Antibody Fv design against a Curtobacterium DUF86 domain-containing protein

The target was a DUF86 domain-containing protein from Curtobacterium, possibly a single domain of the full protein. The modelled site was mostly helical, with a few loop residues, and mixed nonpolar, polar and charged side chains.

Target sequence: MTPPPRFTPRQRVDRDSADSADRWPSLQASFLDLLAECSQIVEHGRVEFDATRSLTYRAAEAVIIHFDDLLGRLPADREARLPSDLSLVSVRKTRNILSHDYRQARKEIIWEAIEHRVPAVILALVD

Starting Fv: VH: DVQLQESGPSLVKPSQTLSLTCSVTGDSVTRGKWSWIRKFPGNRLEYMGYVNYNGNTFYNPSLKSRISITRDTSKNQYYLDLNSVTTEDTATYYCANGSLRYWGQGTLVTVSA VL: DIVLTQSPATLSVTPGNSVSLSCRASQSVEMKLHWYQQKSHESPRLLIKFTKYLQSGIPSRFSGSGSGTDFTLSINSVETEDFGMYFCQQSQDTNYTFGGGTKLEIK

This is the structural model for those sequences.
């Protein structure tokens, strides 16, 4: 019978990328969920977003937080898909708008992120 | 920007293997998915399949017994082989990236005796 | 396979008028429906991803809507460069499928 190969280290071929844990399909599904949430926020409209104690505004904040968390989990091969003008460092700064001091300027920046920036980044990352 | 370019014969005889090359610039075939699509006379588009960043493939079930998609990472190319062609395989063949945002120019392949 | 049915097969329009092109899926594709333009002797050009997200470089007169099984591509104030074939495509299934196309032609 053949000798056992149990003490031979596992080969580092074809399976060494993030795909060896099959993590990207799950991560992509999470990005697509966020894309759908961005769409729903925009469909509820800017007037509702600007309202006092807006639930739409809270949802937008949650999307930005979750988006940043997902970006922190990107495999290197997916990070490389970002356009040259949208480095991961630059995209991660989207989270910083939640600390903006001026309330009306903060709402404008969050809305633009939900309407344009976050979707654009997600579309660059997914298949 | 990503650019793709098909190359290969424009005429293939029935029962032979159709072999095409896609040359990729501006990205690496070691990343993402790399697709083949064909357009028949009459404007019908058919997704044929892909090769993935890890070398895994997907083939359209209608083609699975005849199709092979492979890559050469050192040349940054990937390939289509379609076996046992008939005149019904006459089409314009395109390579494209996984999101189908970037397409080659297309190459017409005629299968004729 | 998920069948995409586009209607009408041919749509004749005078430049300056607006049109809507339909794509219907045989089962839900959620928002994973994409639109392409193909002019004579050119490769398909991606217009819209995920139902409504206009791609960079595509004029704002193009828009998309719908969900599930019913999708629409709208062109506001058609221009002469818009004539050609339009295809929808779904990515809900790994085996991507395309619609049969709508030919947009000058009236």

Binder positions carry the prefix H: (heavy chain) or L: (light chain) and are numbered sequentially along each chain. Target residues have no prefix. All structures and binding outcomes were computational estimates, and none was measured.

1. The first round changed R to W at position H:31 in CDR-H1 and M to F at position L:31 in CDR-L1. The starting Fv could not be placed reliably, so neither old residue had assignable contacts. Predicted affinity increased greatly, and this design became the parent, the running best on which further changes were made. H:W31 packed against D77 and R81, and L:F31 against L35 and A36. The rings plausibly supplied broad packing surfaces at two separate patches, although their contributions could not be separated.

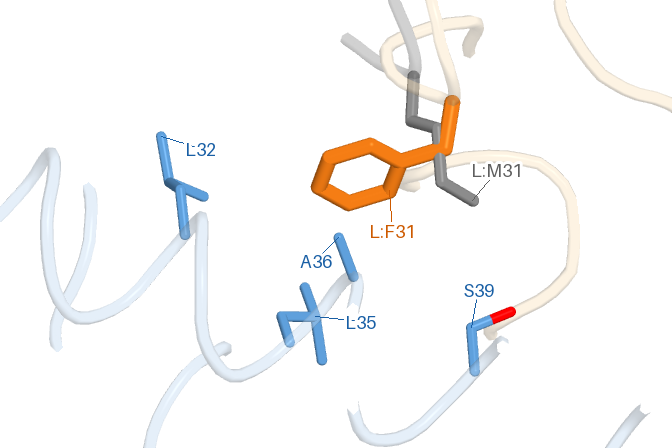
M to F at position L:31 is shown with L32, L35, A36 and S39, with the old side chain gray, the new one orange and target residues blue. The close-ups each come from a single predicted structure, whose polar contacts are dashed; the text counts only contacts that most of the models share.

2. In CDR-L2, F to I at position L:50 was paired with Y to W at position L:53. L:F50 had touched L32, L35, L123 and V126, and L:Y53 had touched L35, P119 and L123. The pair was computed to be strongly unfavorable and was discarded. No reliable binding mode remained. Removing one ring and enlarging the other may have spoiled the fit to this leucine-rich surface, but either change could have been responsible.

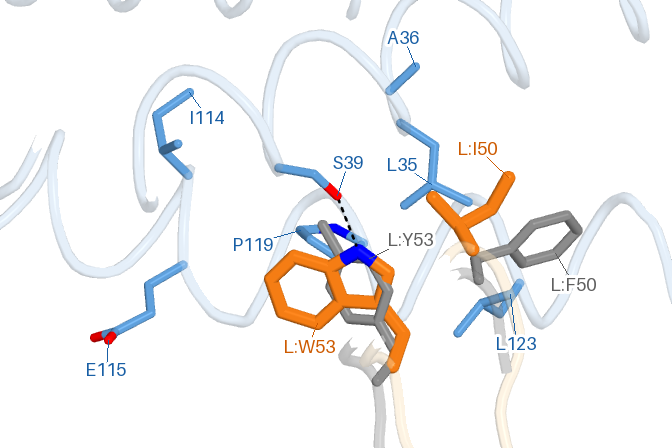
Y to W at position L:53 and F to I at position L:50 are shown with target residues including L35, P119 and L123.

3. G to L at position H:98 replaced a CDR-H3 glycine that only grazed D127. The change was expected to reduce affinity sharply, and the parent was kept. The variant could not be positioned with confidence. Leucine may have crowded the loop or prevented a backbone conformation available to glycine.

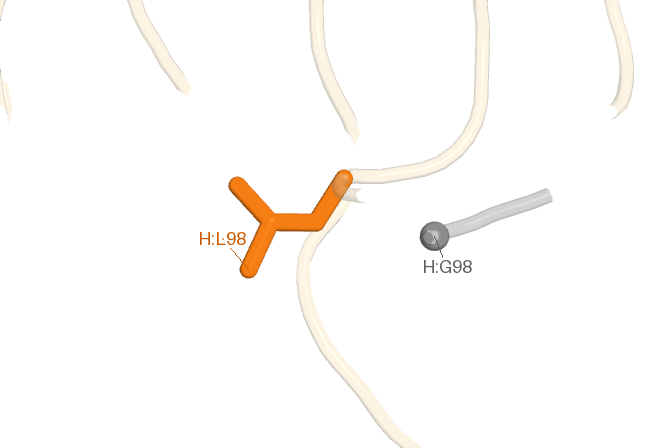
G to L at position H:98 is shown, with no target residue near enough to draw.

4. N to Y at position H:56 altered a CDR-H2 residue with no consistent target contact. The change was predicted to be harmless but was not adopted. Although the pose shifted, tyrosine also found no lasting partner, which suggested that this position contributed little.

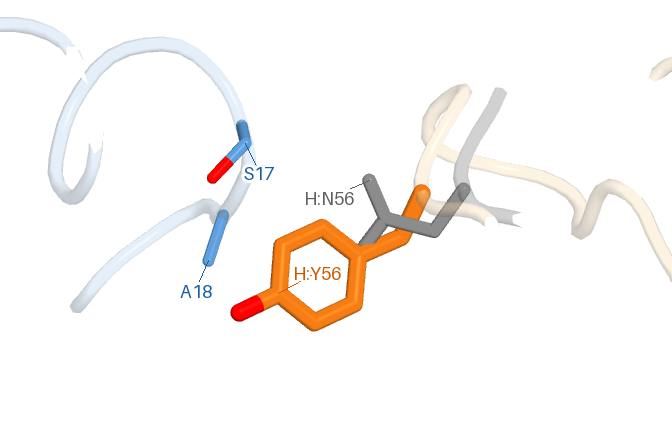
N to Y at position H:56 is shown with S17 and A18.

5. In CDR-L3, Q to H at position L:92 replaced another residue without a stable contact. Predicted affinity was essentially unchanged, and the parent stood. Histidine did not engage the target either, and an added contact between L:F31 and L32 brought no evident benefit.

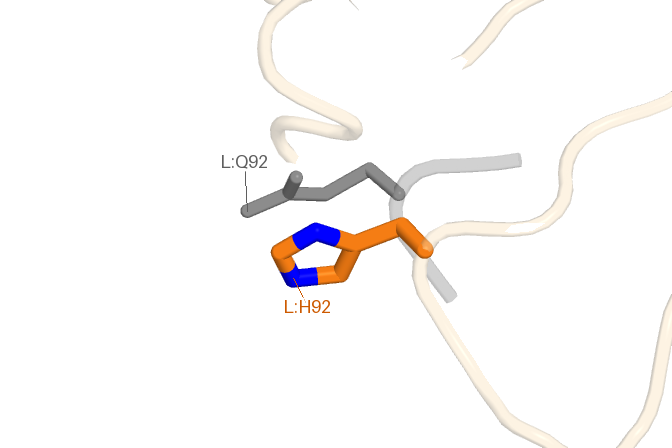
Q to H at position L:92 is shown, with no target residue within drawing distance.

6. This round combined Y to N at position H:53 in CDR-H2 with G to D at position H:98. H:Y53 had hydrogen-bonded to D22 and lain against D22 and W24, while H:G98 had brushed D127. The variant ranked lower and was dropped. Neither new residue held a contact, though L:F31 again reached L32. Losing the tyrosine's interactions was a plausible cause, but so was replacing glycine with an acid near D127.

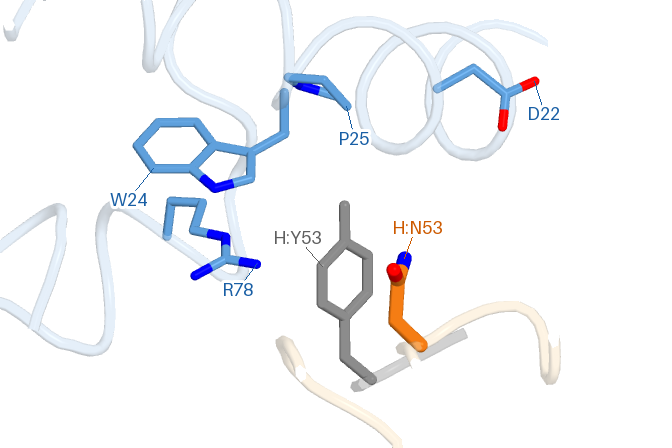
Y to N at position H:53 is shown with D22, W24, P25 and R78.

7. S to Q at position H:99 in CDR-H3 accompanied F to I at position L:31. The serine had made marginal contact with D127, and the phenylalanine had rested on L35 and A36. Together the changes were computed to be neutral, and neither was retained. H:Q99 hydrogen-bonded to the V126 backbone and contacted D127. L:I31 still met L35 and A36, while L:K52 lost its hydrogen bond to S39. Isoleucine seemed a workable nonpolar substitute, although gains and losses may have cancelled.

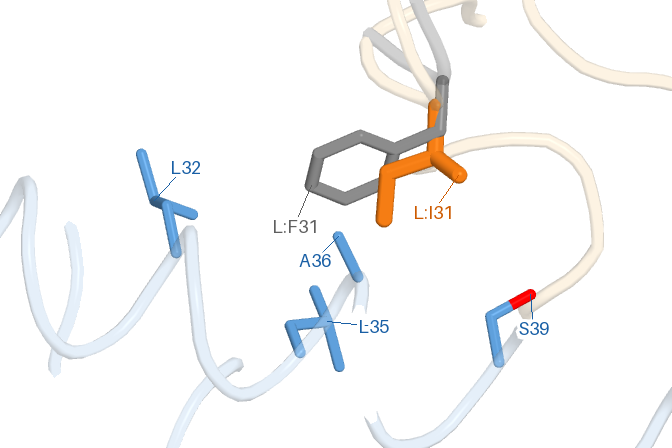
F to I at position L:31 is shown with L32, L35, A36 and S39.

8. S to R at position H:99 replaced the same serine beside D127. The variant ranked about level with the parent, which was kept. Arginine hydrogen-bonded to the backbones of A124 and V126 and lay against D127, and H:W31 gained contact with R78. The cost of desolvating and ordering a long charged side chain may have offset these interactions.

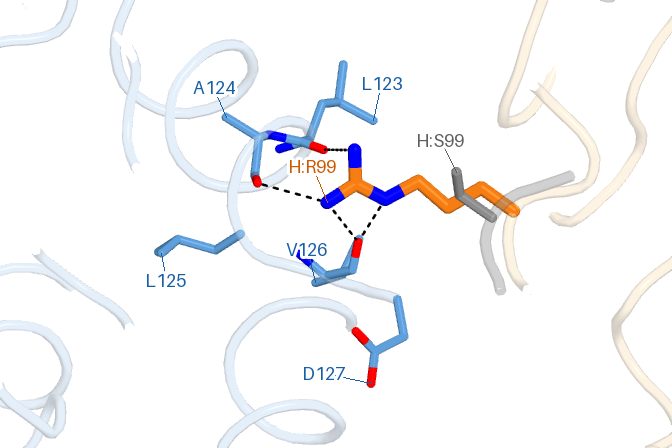
S to R at position H:99 is shown with target residues L123 through D127.

9. Y to L at position L:53 exchanged the ring that covered L35, P119 and L123 for a branched side chain. Predicted affinity decreased steeply, and tyrosine stayed. No dependable complex was obtained, suggesting that nonpolar character could not replace tyrosine's shape and reach.

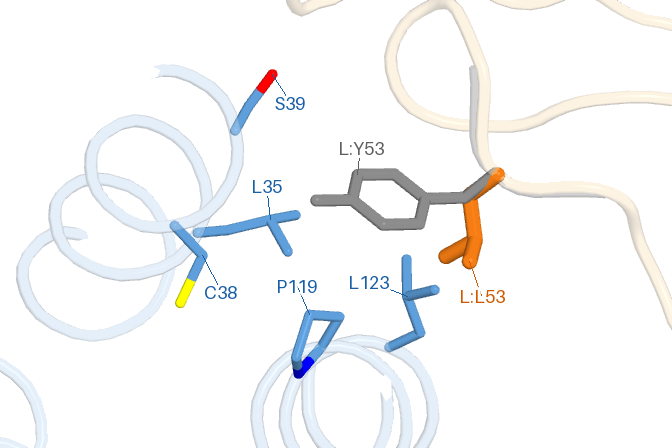
Y to L at position L:53 is shown with L35, C38, S39, P119 and L123, with the variant superimposed on the parent's pose.

10. K to E at position L:52 in CDR-L2 was combined with Y to S at position L:53. The lysine had packed against and hydrogen-bonded to S39, and the tyrosine had contacted L35, P119 and L123. The pair was predicted to be very harmful and was rejected. The Fv adopted a different pose in which neither new residue made steady contact. Both ring loss and a negative charge near E43 could have contributed.

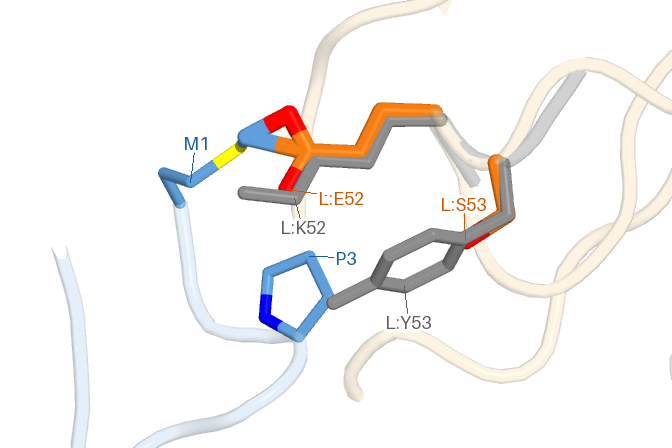
Y to S at position L:53 and K to E at position L:52 are shown with M1 and P3, with the parent superimposed on the variant's pose.

11. S to H at position H:99 again replaced the serine that skimmed D127. This variant ranked far lower and was not carried forward. Histidine packed against V126 and D127 and hydrogen-bonded to the D127 backbone. These contacts did not explain the decline.

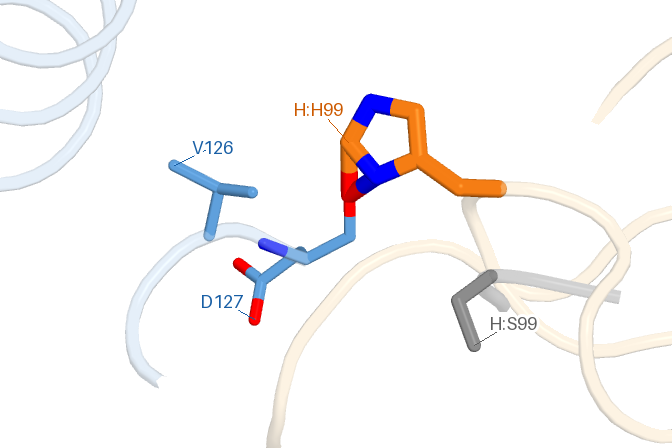
S to H at position H:99 is shown with V126 and D127.

12. Y to V at position L:53 substituted the tyrosine lying on L35, P119 and L123. The change was computed to be highly unfavorable, leaving the parent in place. The binding mode became uncertain, as it had with leucine. Valine was probably too short to span the patch.

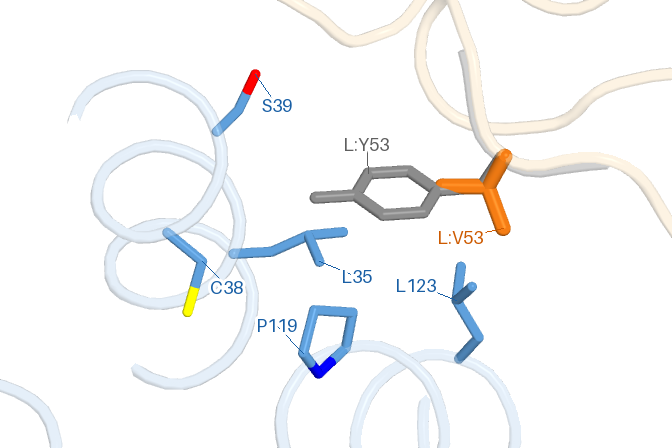
Y to V at position L:53 is shown with L35, C38, S39, P119 and L123, with the variant overlaid on the parent's pose.

13. F to Y at position L:31 added a hydroxyl to the ring touching L35 and A36. A large decrease in predicted affinity followed, and phenylalanine was retained. The variant had no reliable placement. The hydroxyl may have been too bulky or too polar for this nonpolar contact.

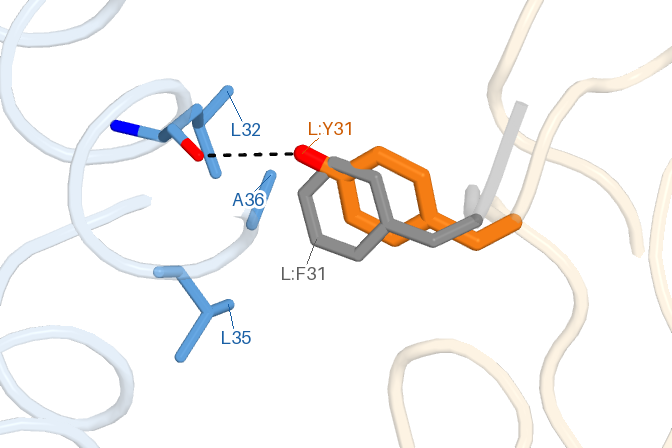
F to Y at position L:31 is shown with L32, L35 and A36.

14. F to Y at position L:31 and Y to L at position L:53 were then made together. Both old rings had touched L35, with L:F31 also on A36 and L:Y53 on P119 and L123. The combination was expected to reduce affinity greatly and was set aside. As with each change alone, no trustworthy pose emerged, so neither appeared to compensate for the other.

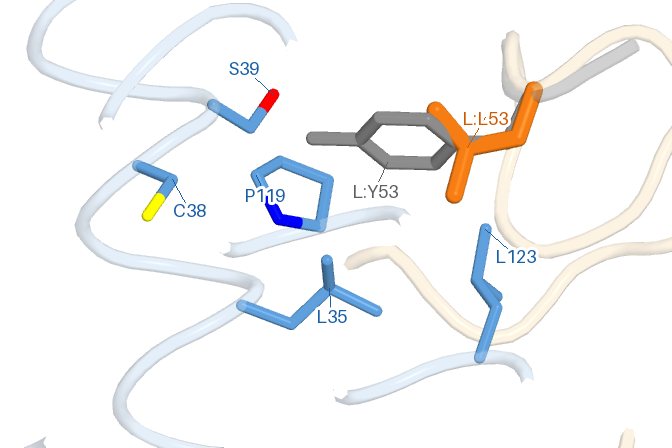
Y to L at position L:53 is shown with L35, C38, S39, P119 and L123, with the double variant placed in the parent's pose.

15. K to R at position L:52 replaced the lysine that touched and hydrogen-bonded to S39. The change was predicted to be helpful, and the variant became the parent. Arginine kept the packing on S39 without the hydrogen bond and formed a salt bridge with E43. H:W31 also gained contact with R78. Arginine's longer reach and broad guanidinium group probably allowed it to pair with the glutamate.

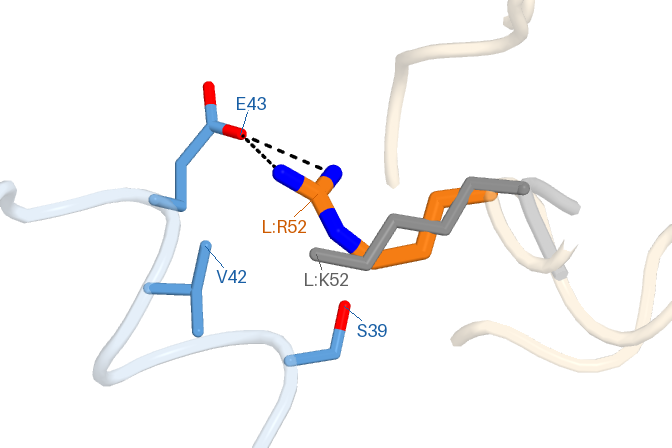
K to R at position L:52 is shown with S39, V42 and E43.

16. On this parent, F to V at position L:31 replaced the ring against L35 and A36. The variant ranked much lower and was discarded. Valine touched only A36, the pose shifted, and L:R52 lost its packing on S39. Since the larger isoleucine had kept both contacts in round 7, valine was probably too small to reach L35.

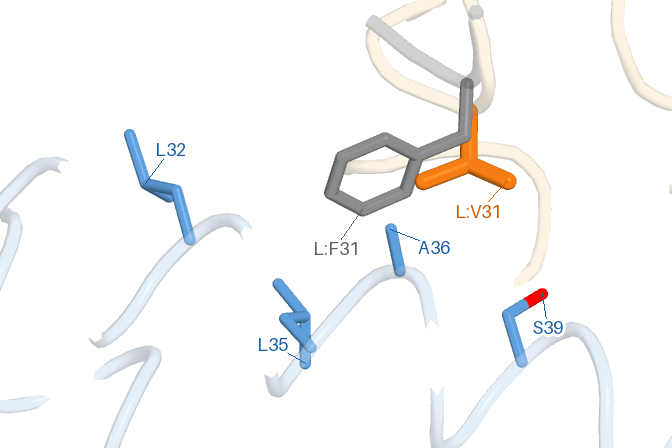
F to V at position L:31 is shown with L32, L35, A36 and S39.

17. Y to F at position L:53 removed the hydroxyl from the residue contacting L35, P119 and L123. Predicted affinity decreased, and tyrosine was kept. Phenylalanine preserved those contacts and added S39, so the contacts did not account for the loss. The penalty was milder than with leucine or valine, suggesting that the ring did much of the work and the hydroxyl had an unidentified role.

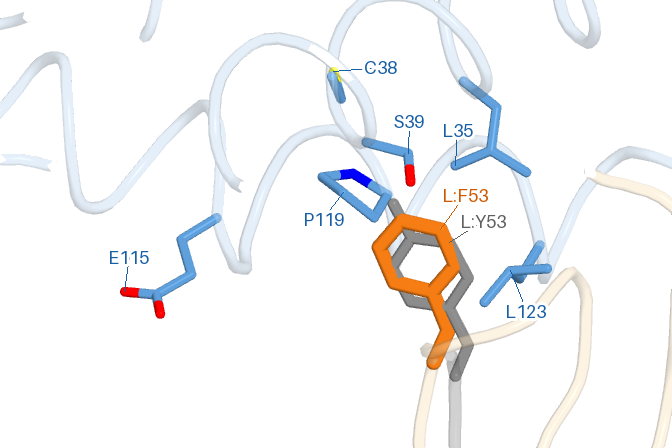
Y to F at position L:53 is shown with L35, C38, S39, E115, P119 and L123.

The best design overall came from round 15: VH: DVQLQESGPSLVKPSQTLSLTCSVTGDSVTWGKWSWIRKFPGNRLEYMGYVNYNGNTFYNPSLKSRISITRDTSKNQYYLDLNSVTTEDTATYYCANGSLRYWGQGTLVTVSA VL: DIVLTQSPATLSVTPGNSVSLSCRASQSVEFKLHWYQQKSHESPRLLIKFTRYLQSGIPSRFSGSGSGTDFTLSINSVETEDFGMYFCQQSQDTNYTFGGGTKLEIK

It carried R to W at position H:31, M to F at position L:31 and K to R at position L:52. It ranked far higher than the starting Fv, and its interface was predicted with moderate confidence.

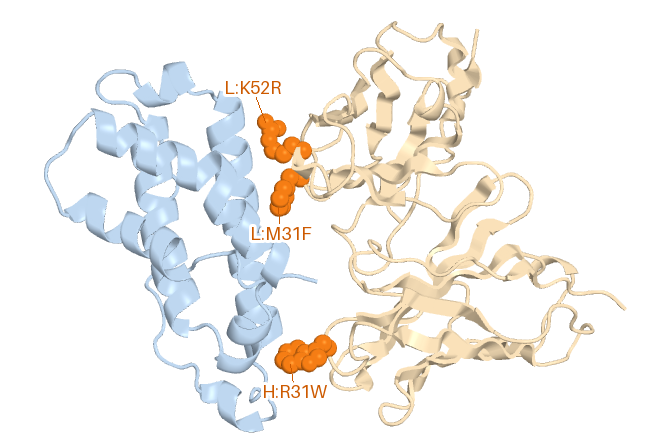
The final complex is shown with the target pale blue, the binder pale orange and side chains that differ from the start as orange spheres.

Overall, the predictions favored light-chain rings on the target's nonpolar helical patch: L:F50 on L32, L35 and L123, L:Y53 on L35, P119 and L123, and L:F31 on L35 and A36. Tyrosine was preferred to every alternative tried at L:53. Position L:31 called for a sizable nonpolar side chain, with isoleucine tolerated in one paired change. Beside this patch, arginine was favored at L:52, where it reached E43. In the modelled heavy-chain interface, H:W31 lay against D77, R78 and R81, H:Y53 engaged D22 and W24, and H:D27, which was never varied, formed a salt bridge with R81. The predictions argued against aliphatic residues at L:53, valine or tyrosine at L:31, leucine in place of H:G98 and histidine at H:99. Extra hydrogen bonds to the target's C-terminal backbone brought no computed advantage.